Client: The target is the archaeal cell division protein SepF: MGTSEESVKMRVKVAEIYRYEDLGNLTSPVYNGNLLLLDFSPIAGDDFMLRRITTQLRQMASDIGGDIAGVGKNMLIVTPGGVKIDREKIRGTY

The starting binder is a nanobody: EVQLVESGGGLVQPGGSLTLSCAASGSISSNADLAWYRQAPGKKRELVAGIFSDGSTRYMDSVKGRFTISRDNAKNSVYLQMNSLRAEDTAVYYCAAFYDTDTGKKPPLEYWGQGTLVTVSS

Where do they meet?

Consultant: On a mostly helical surface. Binder residues from all three CDR loops and the framework surround target Phe48, while binder aspartates pair with target Arg51 and Arg52. CDR3 also reaches target Tyr20, Gln59 and Asp63. Numbering is sequential along each chain, not an antibody scheme. All structures and shifts in binding here are computed, not measured.

Client: What does D33W+L34F do?

Consultant: Predicted affinity falls sharply. In CDR1, Asp33 lies against target Phe48 and forms a salt bridge with Arg52, while binder Leu34 only grazes Phe48. The candidate cannot be placed reliably. Added bulk or lost charge may be responsible, but the changes cannot be separated.

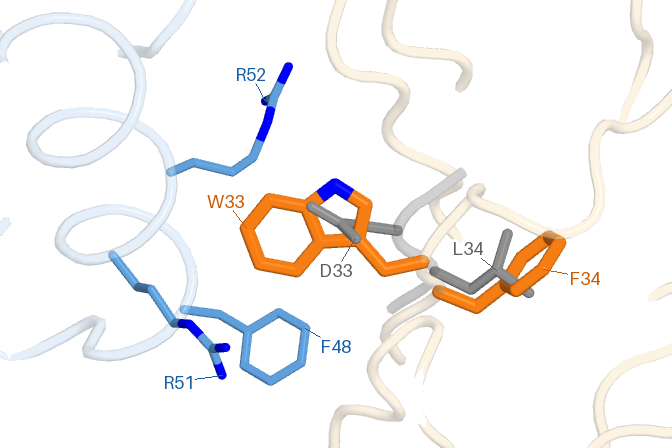
D33W+L34F near target Phe48, Arg51 and Arg52, with old side chains gray, new ones orange and target residues blue. These views use one predicted model apiece and draw its polar contacts as dashes; only those that persist from model to model count as bonds in the text.

Client: And F52L+R58D, in CDR2?

Consultant: That is expected to hurt, so the start remains our reference. Binder Phe52 contacts target Phe48 and Arg51, and binder Arg58 also touches Phe48. Shrinking both may uncover that ring, though there is no dependable model of the new complex.

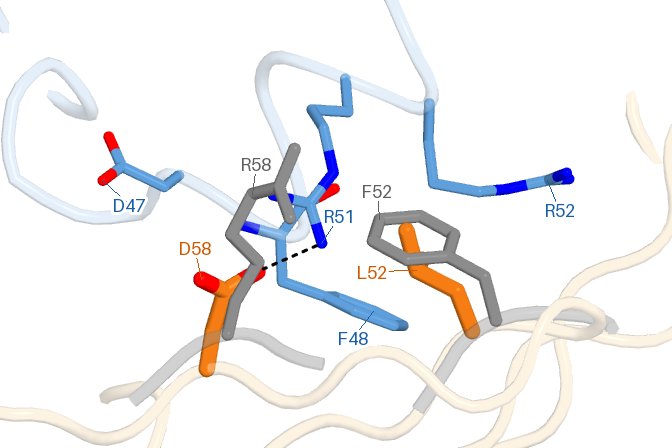
F52L+R58D beside target Asp47, Phe48, Arg51 and Arg52.

Client: What about R58T?

Consultant: Computed binding goes up, and this becomes the reference. Arg58 holds a positive charge close to target Arg51. Threonine keeps the contact with target Phe48 and probably relieves that repulsion.

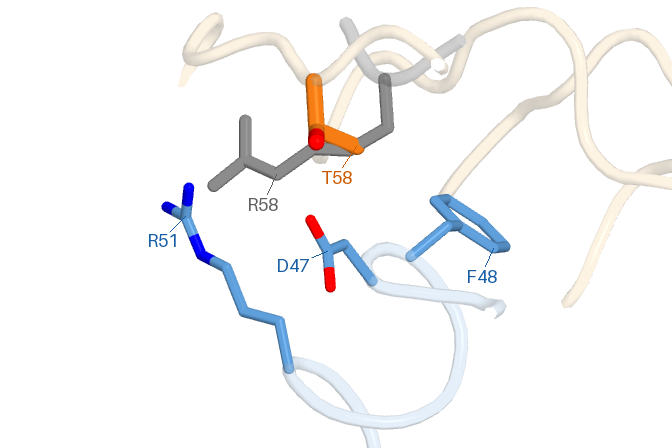
R58T with target Asp47, Phe48 and Arg51.

Client: How does D33I fare?

Consultant: Predicted affinity falls. Isoleucine still touches target Phe48 and Arg52 but cannot form the salt bridge. Framework residues Tyr37 and Leu47 also lose hold of target Asp46, so the cost may extend beyond one charge pair.

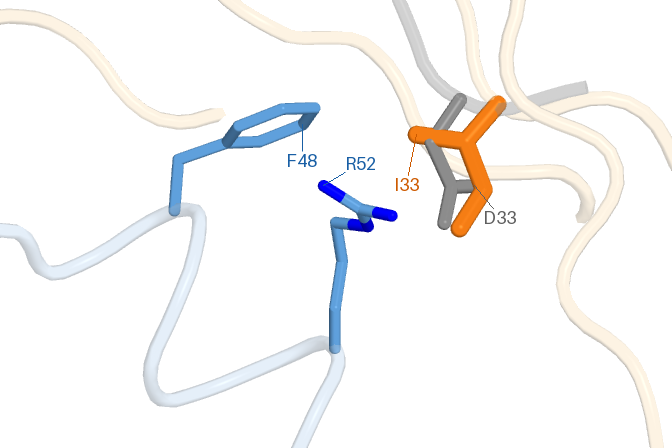
D33I beside target Phe48 and Arg52.

Client: What happens with G104V+K105R, in CDR3?

Consultant: The pair is expected to help and is carried forward. Neither old residue has a stable contact. Val104 now nestles against target Leu23, Thr27, Tyr31, Gln56 and Met60, with a hydrogen bond between its backbone and that of Gly24. Binder Arg105 meets target Tyr31, and binder Thr101 gains a backbone hydrogen bond to Gln56. Covering this largely nonpolar patch apparently outweighs losing Asp33's salt bridge and binder Phe98's contact with target Met49, though neither change earns the credit alone.

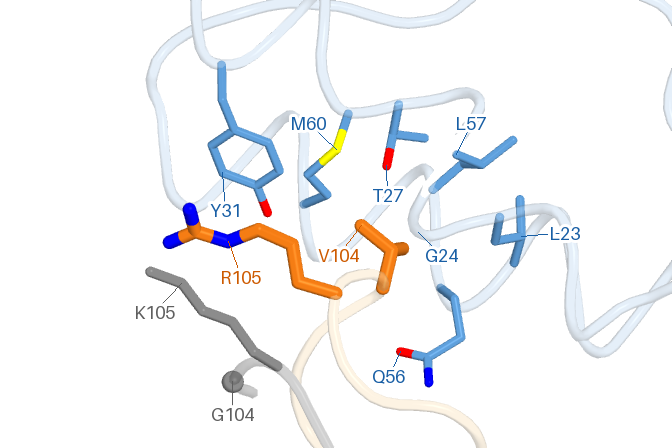
G104V+K105R near target Leu23, Thr27, Tyr31, Gln56 and Met60, with the old binder overlaid on the new pose.

Client: And T103S+V104P?

Consultant: Predicted affinity rises, making this the reference. Thr103 only brushes target Tyr31 and Gln56, whereas Ser103 makes a backbone hydrogen bond to Gln56. Pro104 covers the same patch as valine, without the bond to target Gly24. Proline may stiffen the loop usefully, but its share is unknown.

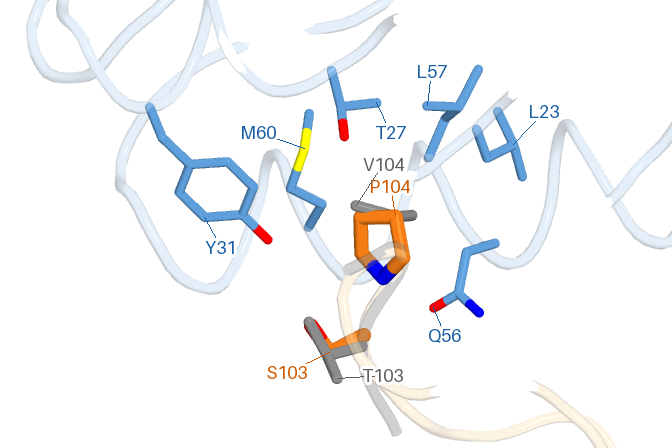
T103S+V104P among target Leu23, Thr27, Tyr31, Gln56 and Met60.

Client: What does P108V do, further along CDR3?

Consultant: Computed binding goes down steeply. Valine rests on target Tyr20 as proline does, yet binder Asp100 loses Tyr20, Ser103 loses its bond to target Gln56, and Tyr37 leaves target Phe48. Proline's ring plausibly holds the loop in shape.

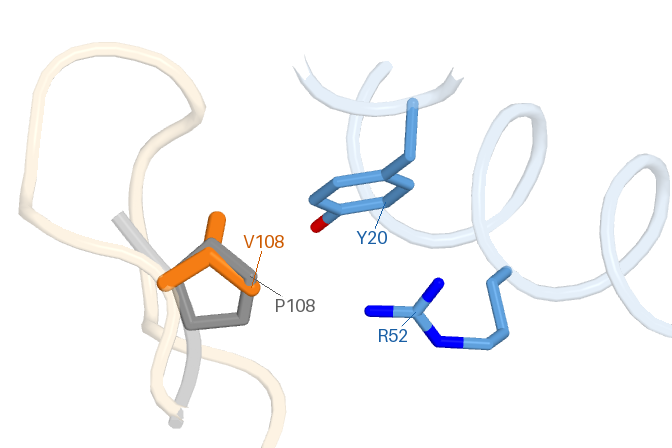
P108V with target Tyr20 and Arg52.

Client: How about D33V?

Consultant: It is expected to hurt badly. In this reference Asp33 touches target Phe48 without a salt bridge, so a broken bridge is not the explanation. Valine touches both Phe48 and Arg52, while binder Tyr37 slips off Phe48. The contacts hardly account for so large a drop.

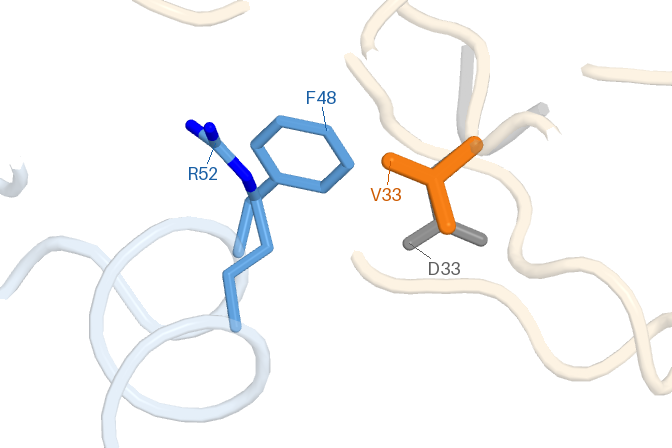
D33V next to target Phe48 and Arg52.

Client: And D102K+R105G?

Consultant: Predicted affinity falls a long way. In CDR3, Asp102 skims target Gln56, Gln59 and Asp63, while lysine finds no lasting partner. Glycine gives up most of Arg105's contact with target Tyr31. Binder Asp100 also loses target Tyr20 and Arg52, and Thr101 loses its hydrogen bond, suggesting a wider disturbance of the loop.

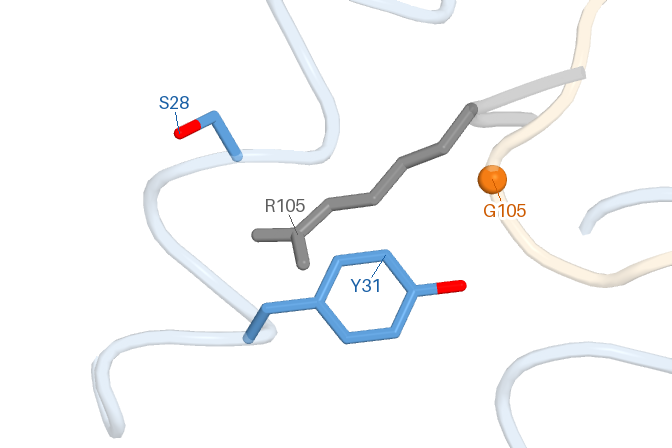
R105G near target Ser28 and Tyr31.

Client: What about A35I+T58Y?

Consultant: Computed binding drops heavily. Ala35, in CDR1, and Thr58 both sit against target Phe48, and Thr58 hydrogen-bonds to target Asp47. Larger side chains may crowd this spot, but no trustworthy pose emerges to show it.

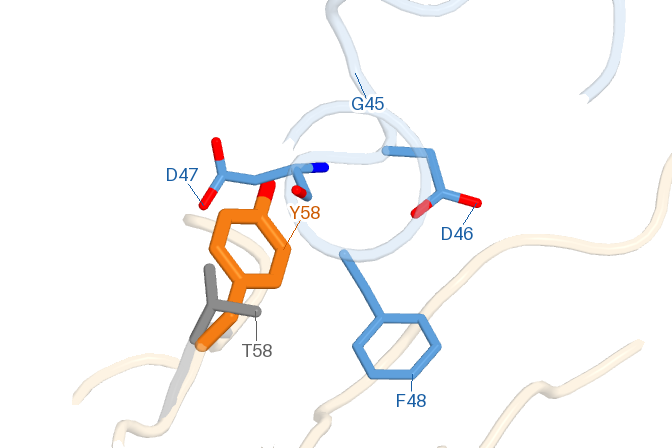
T58Y near target Asp46, Asp47 and Phe48, with the candidate overlaid on the reference pose.

Client: How does G50D+R105Q compare?

Consultant: A large loss of affinity is predicted, again with no reliable placement. Gly50, in CDR2, lightly touches target Phe48, so aspartate might push a charge against that ring. Glutamine might also weaken the contact Arg105 makes with target Tyr31.

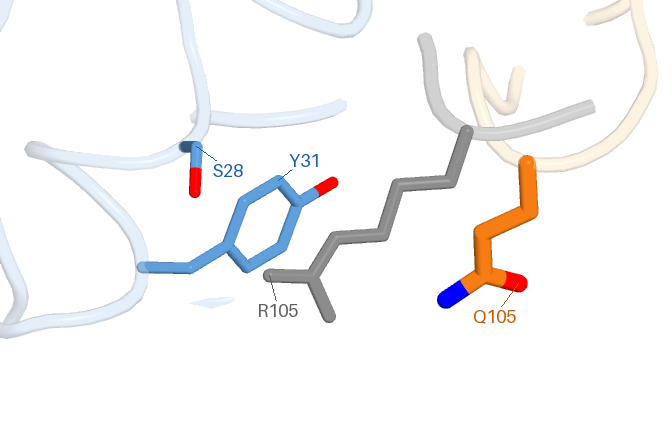
R105Q near target Ser28 and Tyr31, with the candidate overlaid on the reference pose.

Client: And S56W, in CDR2?

Consultant: Computed binding is essentially unchanged, and the reference keeps serine. Its hydrogen bond to target Arg51 gives way to tryptophan lying against that residue. Binder Glu110 gains a salt bridge with target Arg52 while Tyr37 loses target Phe48, so the trades seem to cancel.

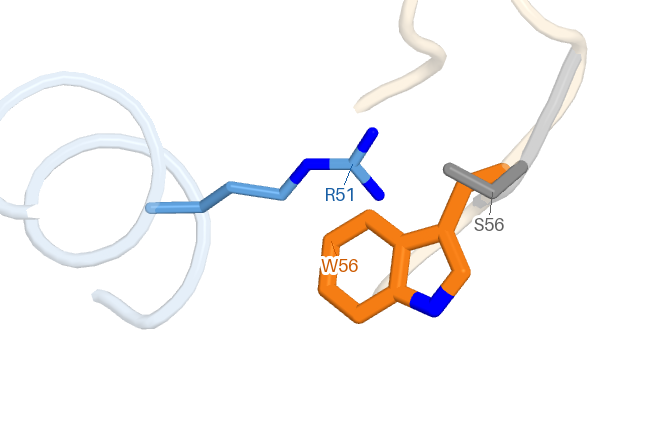
S56W beside target Arg51.

Client: What does S103N+E110R do?

Consultant: Predicted affinity falls sharply. Glu110, in CDR3, sits near the like charge of target Glu21, and arginine turns that into a salt bridge. However, binder positions 101 and 103 lose their bonds to target Gln56, Asp100 leaves target Tyr20, and Pro104 leaves target Leu23. The new charge pair, even with Asp33's bridge restored, apparently cannot compensate.

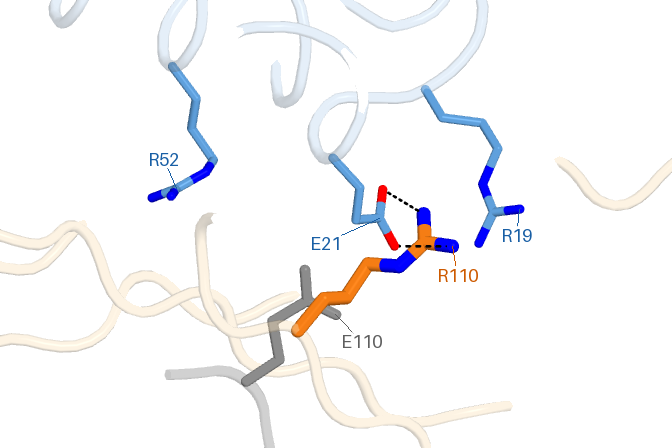
E110R with target Arg19, Glu21 and Arg52.

Client: How about D100P?

Consultant: That is expected to hurt greatly. Asp100 lies against target Tyr20 and pairs with Arg52, and proline does neither. Binder Ser103 also loses its hydrogen bond and Pro104 its contact with target Leu23, suggesting that Asp100 anchors CDR3.

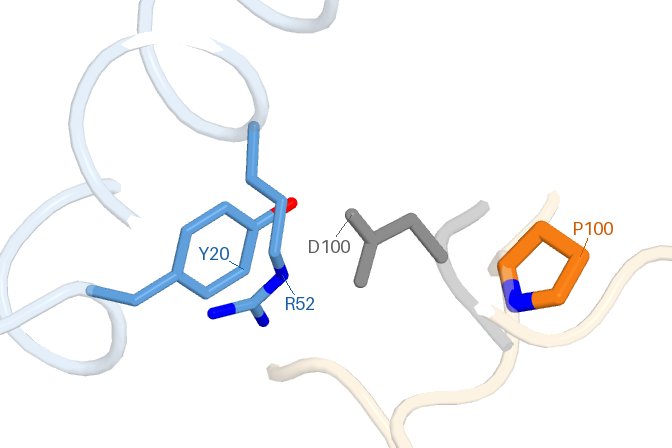
D100P near target Tyr20 and Arg52.

Client: And S56L+T58Y?

Consultant: Computed binding goes far down. Leucine cannot make serine's hydrogen bond and scarcely reaches target Arg51. Tyrosine keeps the bond to target Asp47 but loses Phe48, as does binder Tyr37. Both candidates containing Tyr58 fare poorly, which casts suspicion on it without isolating it.

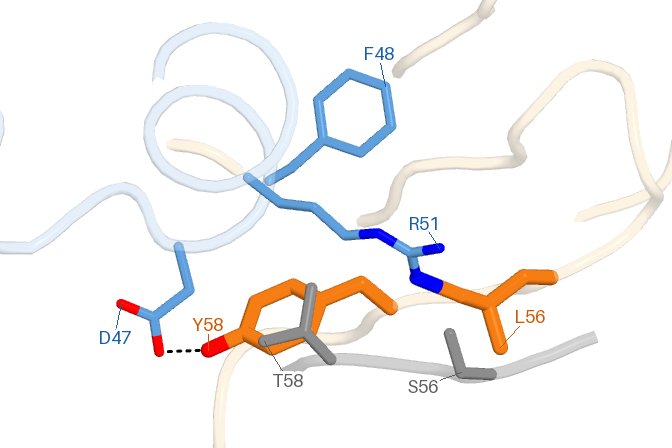
S56L+T58Y beside target Asp47, Phe48 and Arg51.

Client: What happens with D100K?

Consultant: Predicted affinity plunges. Lysine keeps neither of aspartate's contacts, and CDR3 loses its backbone bonds to target Gln56 and its contact with Leu23. Repulsion from target Arg52 may contribute, but neutral proline also does badly, so losing aspartate is the simpler explanation.

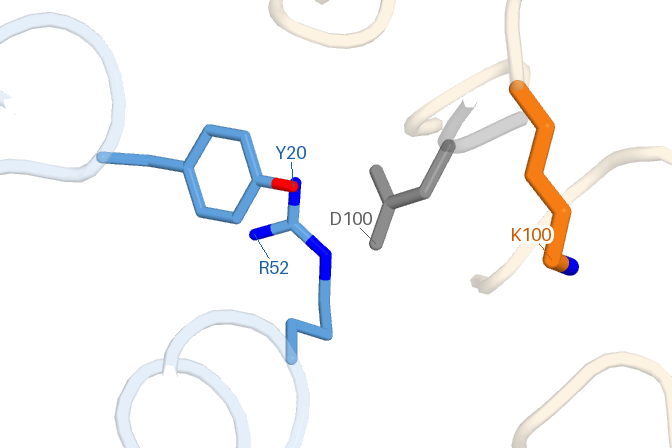
D100K with target Tyr20 and Arg52.

Client: Which design comes out best overall?

Consultant: The one carrying R58T+T103S+G104P+K105R, with a confidently modelled interface and predicted binding far above the start: EVQLVESGGGLVQPGGSLTLSCAASGSISSNADLAWYRQAPGKKRELVAGIFSDGSTTYMDSVKGRFTISRDNAKNSVYLQMNSLRAEDTAVYYCAAFYDTDSPRKPPLEYWGQGTLVTVSS

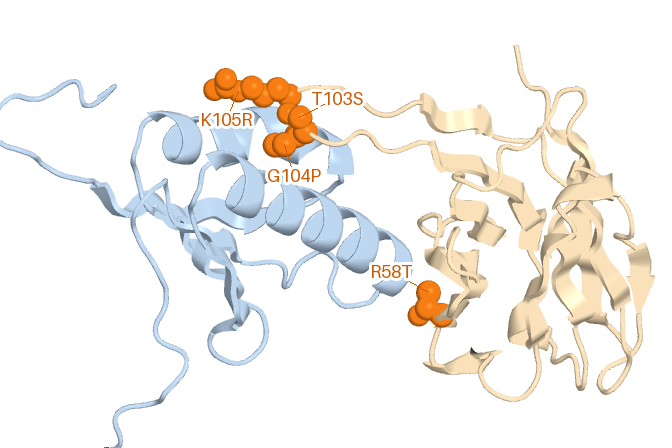
The whole final complex, with the target pale blue, the binder pale orange and side chains that differ from the start as orange spheres.

Client: So what does this target want from a binder?

Consultant: The predictions favor two contact areas. One encloses target Phe48 with binder Ala35, Tyr37, Leu47, Phe52 and Phe98, edged by aspartate at 33 and a small, neutral threonine at 58. The other uses CDR3: aspartate at 100 for target Tyr20 and Arg52, backbone bonds from 101 and 103 to target Gln56, a compact nonpolar residue at 104 for the patch around target Leu23 and Met60, arginine at 105 against target Tyr31, and proline at 108. Position 56 accepts either serine or tryptophan.

They disfavor hydrophobic replacements at 33, a positive charge at 58, and replacing Asp100 or Pro108. Less certainly, since the evidence comes from paired changes, they argue against adding bulk or charge around target Phe48, or gaining a salt bridge at the expense of CDR3's existing contacts.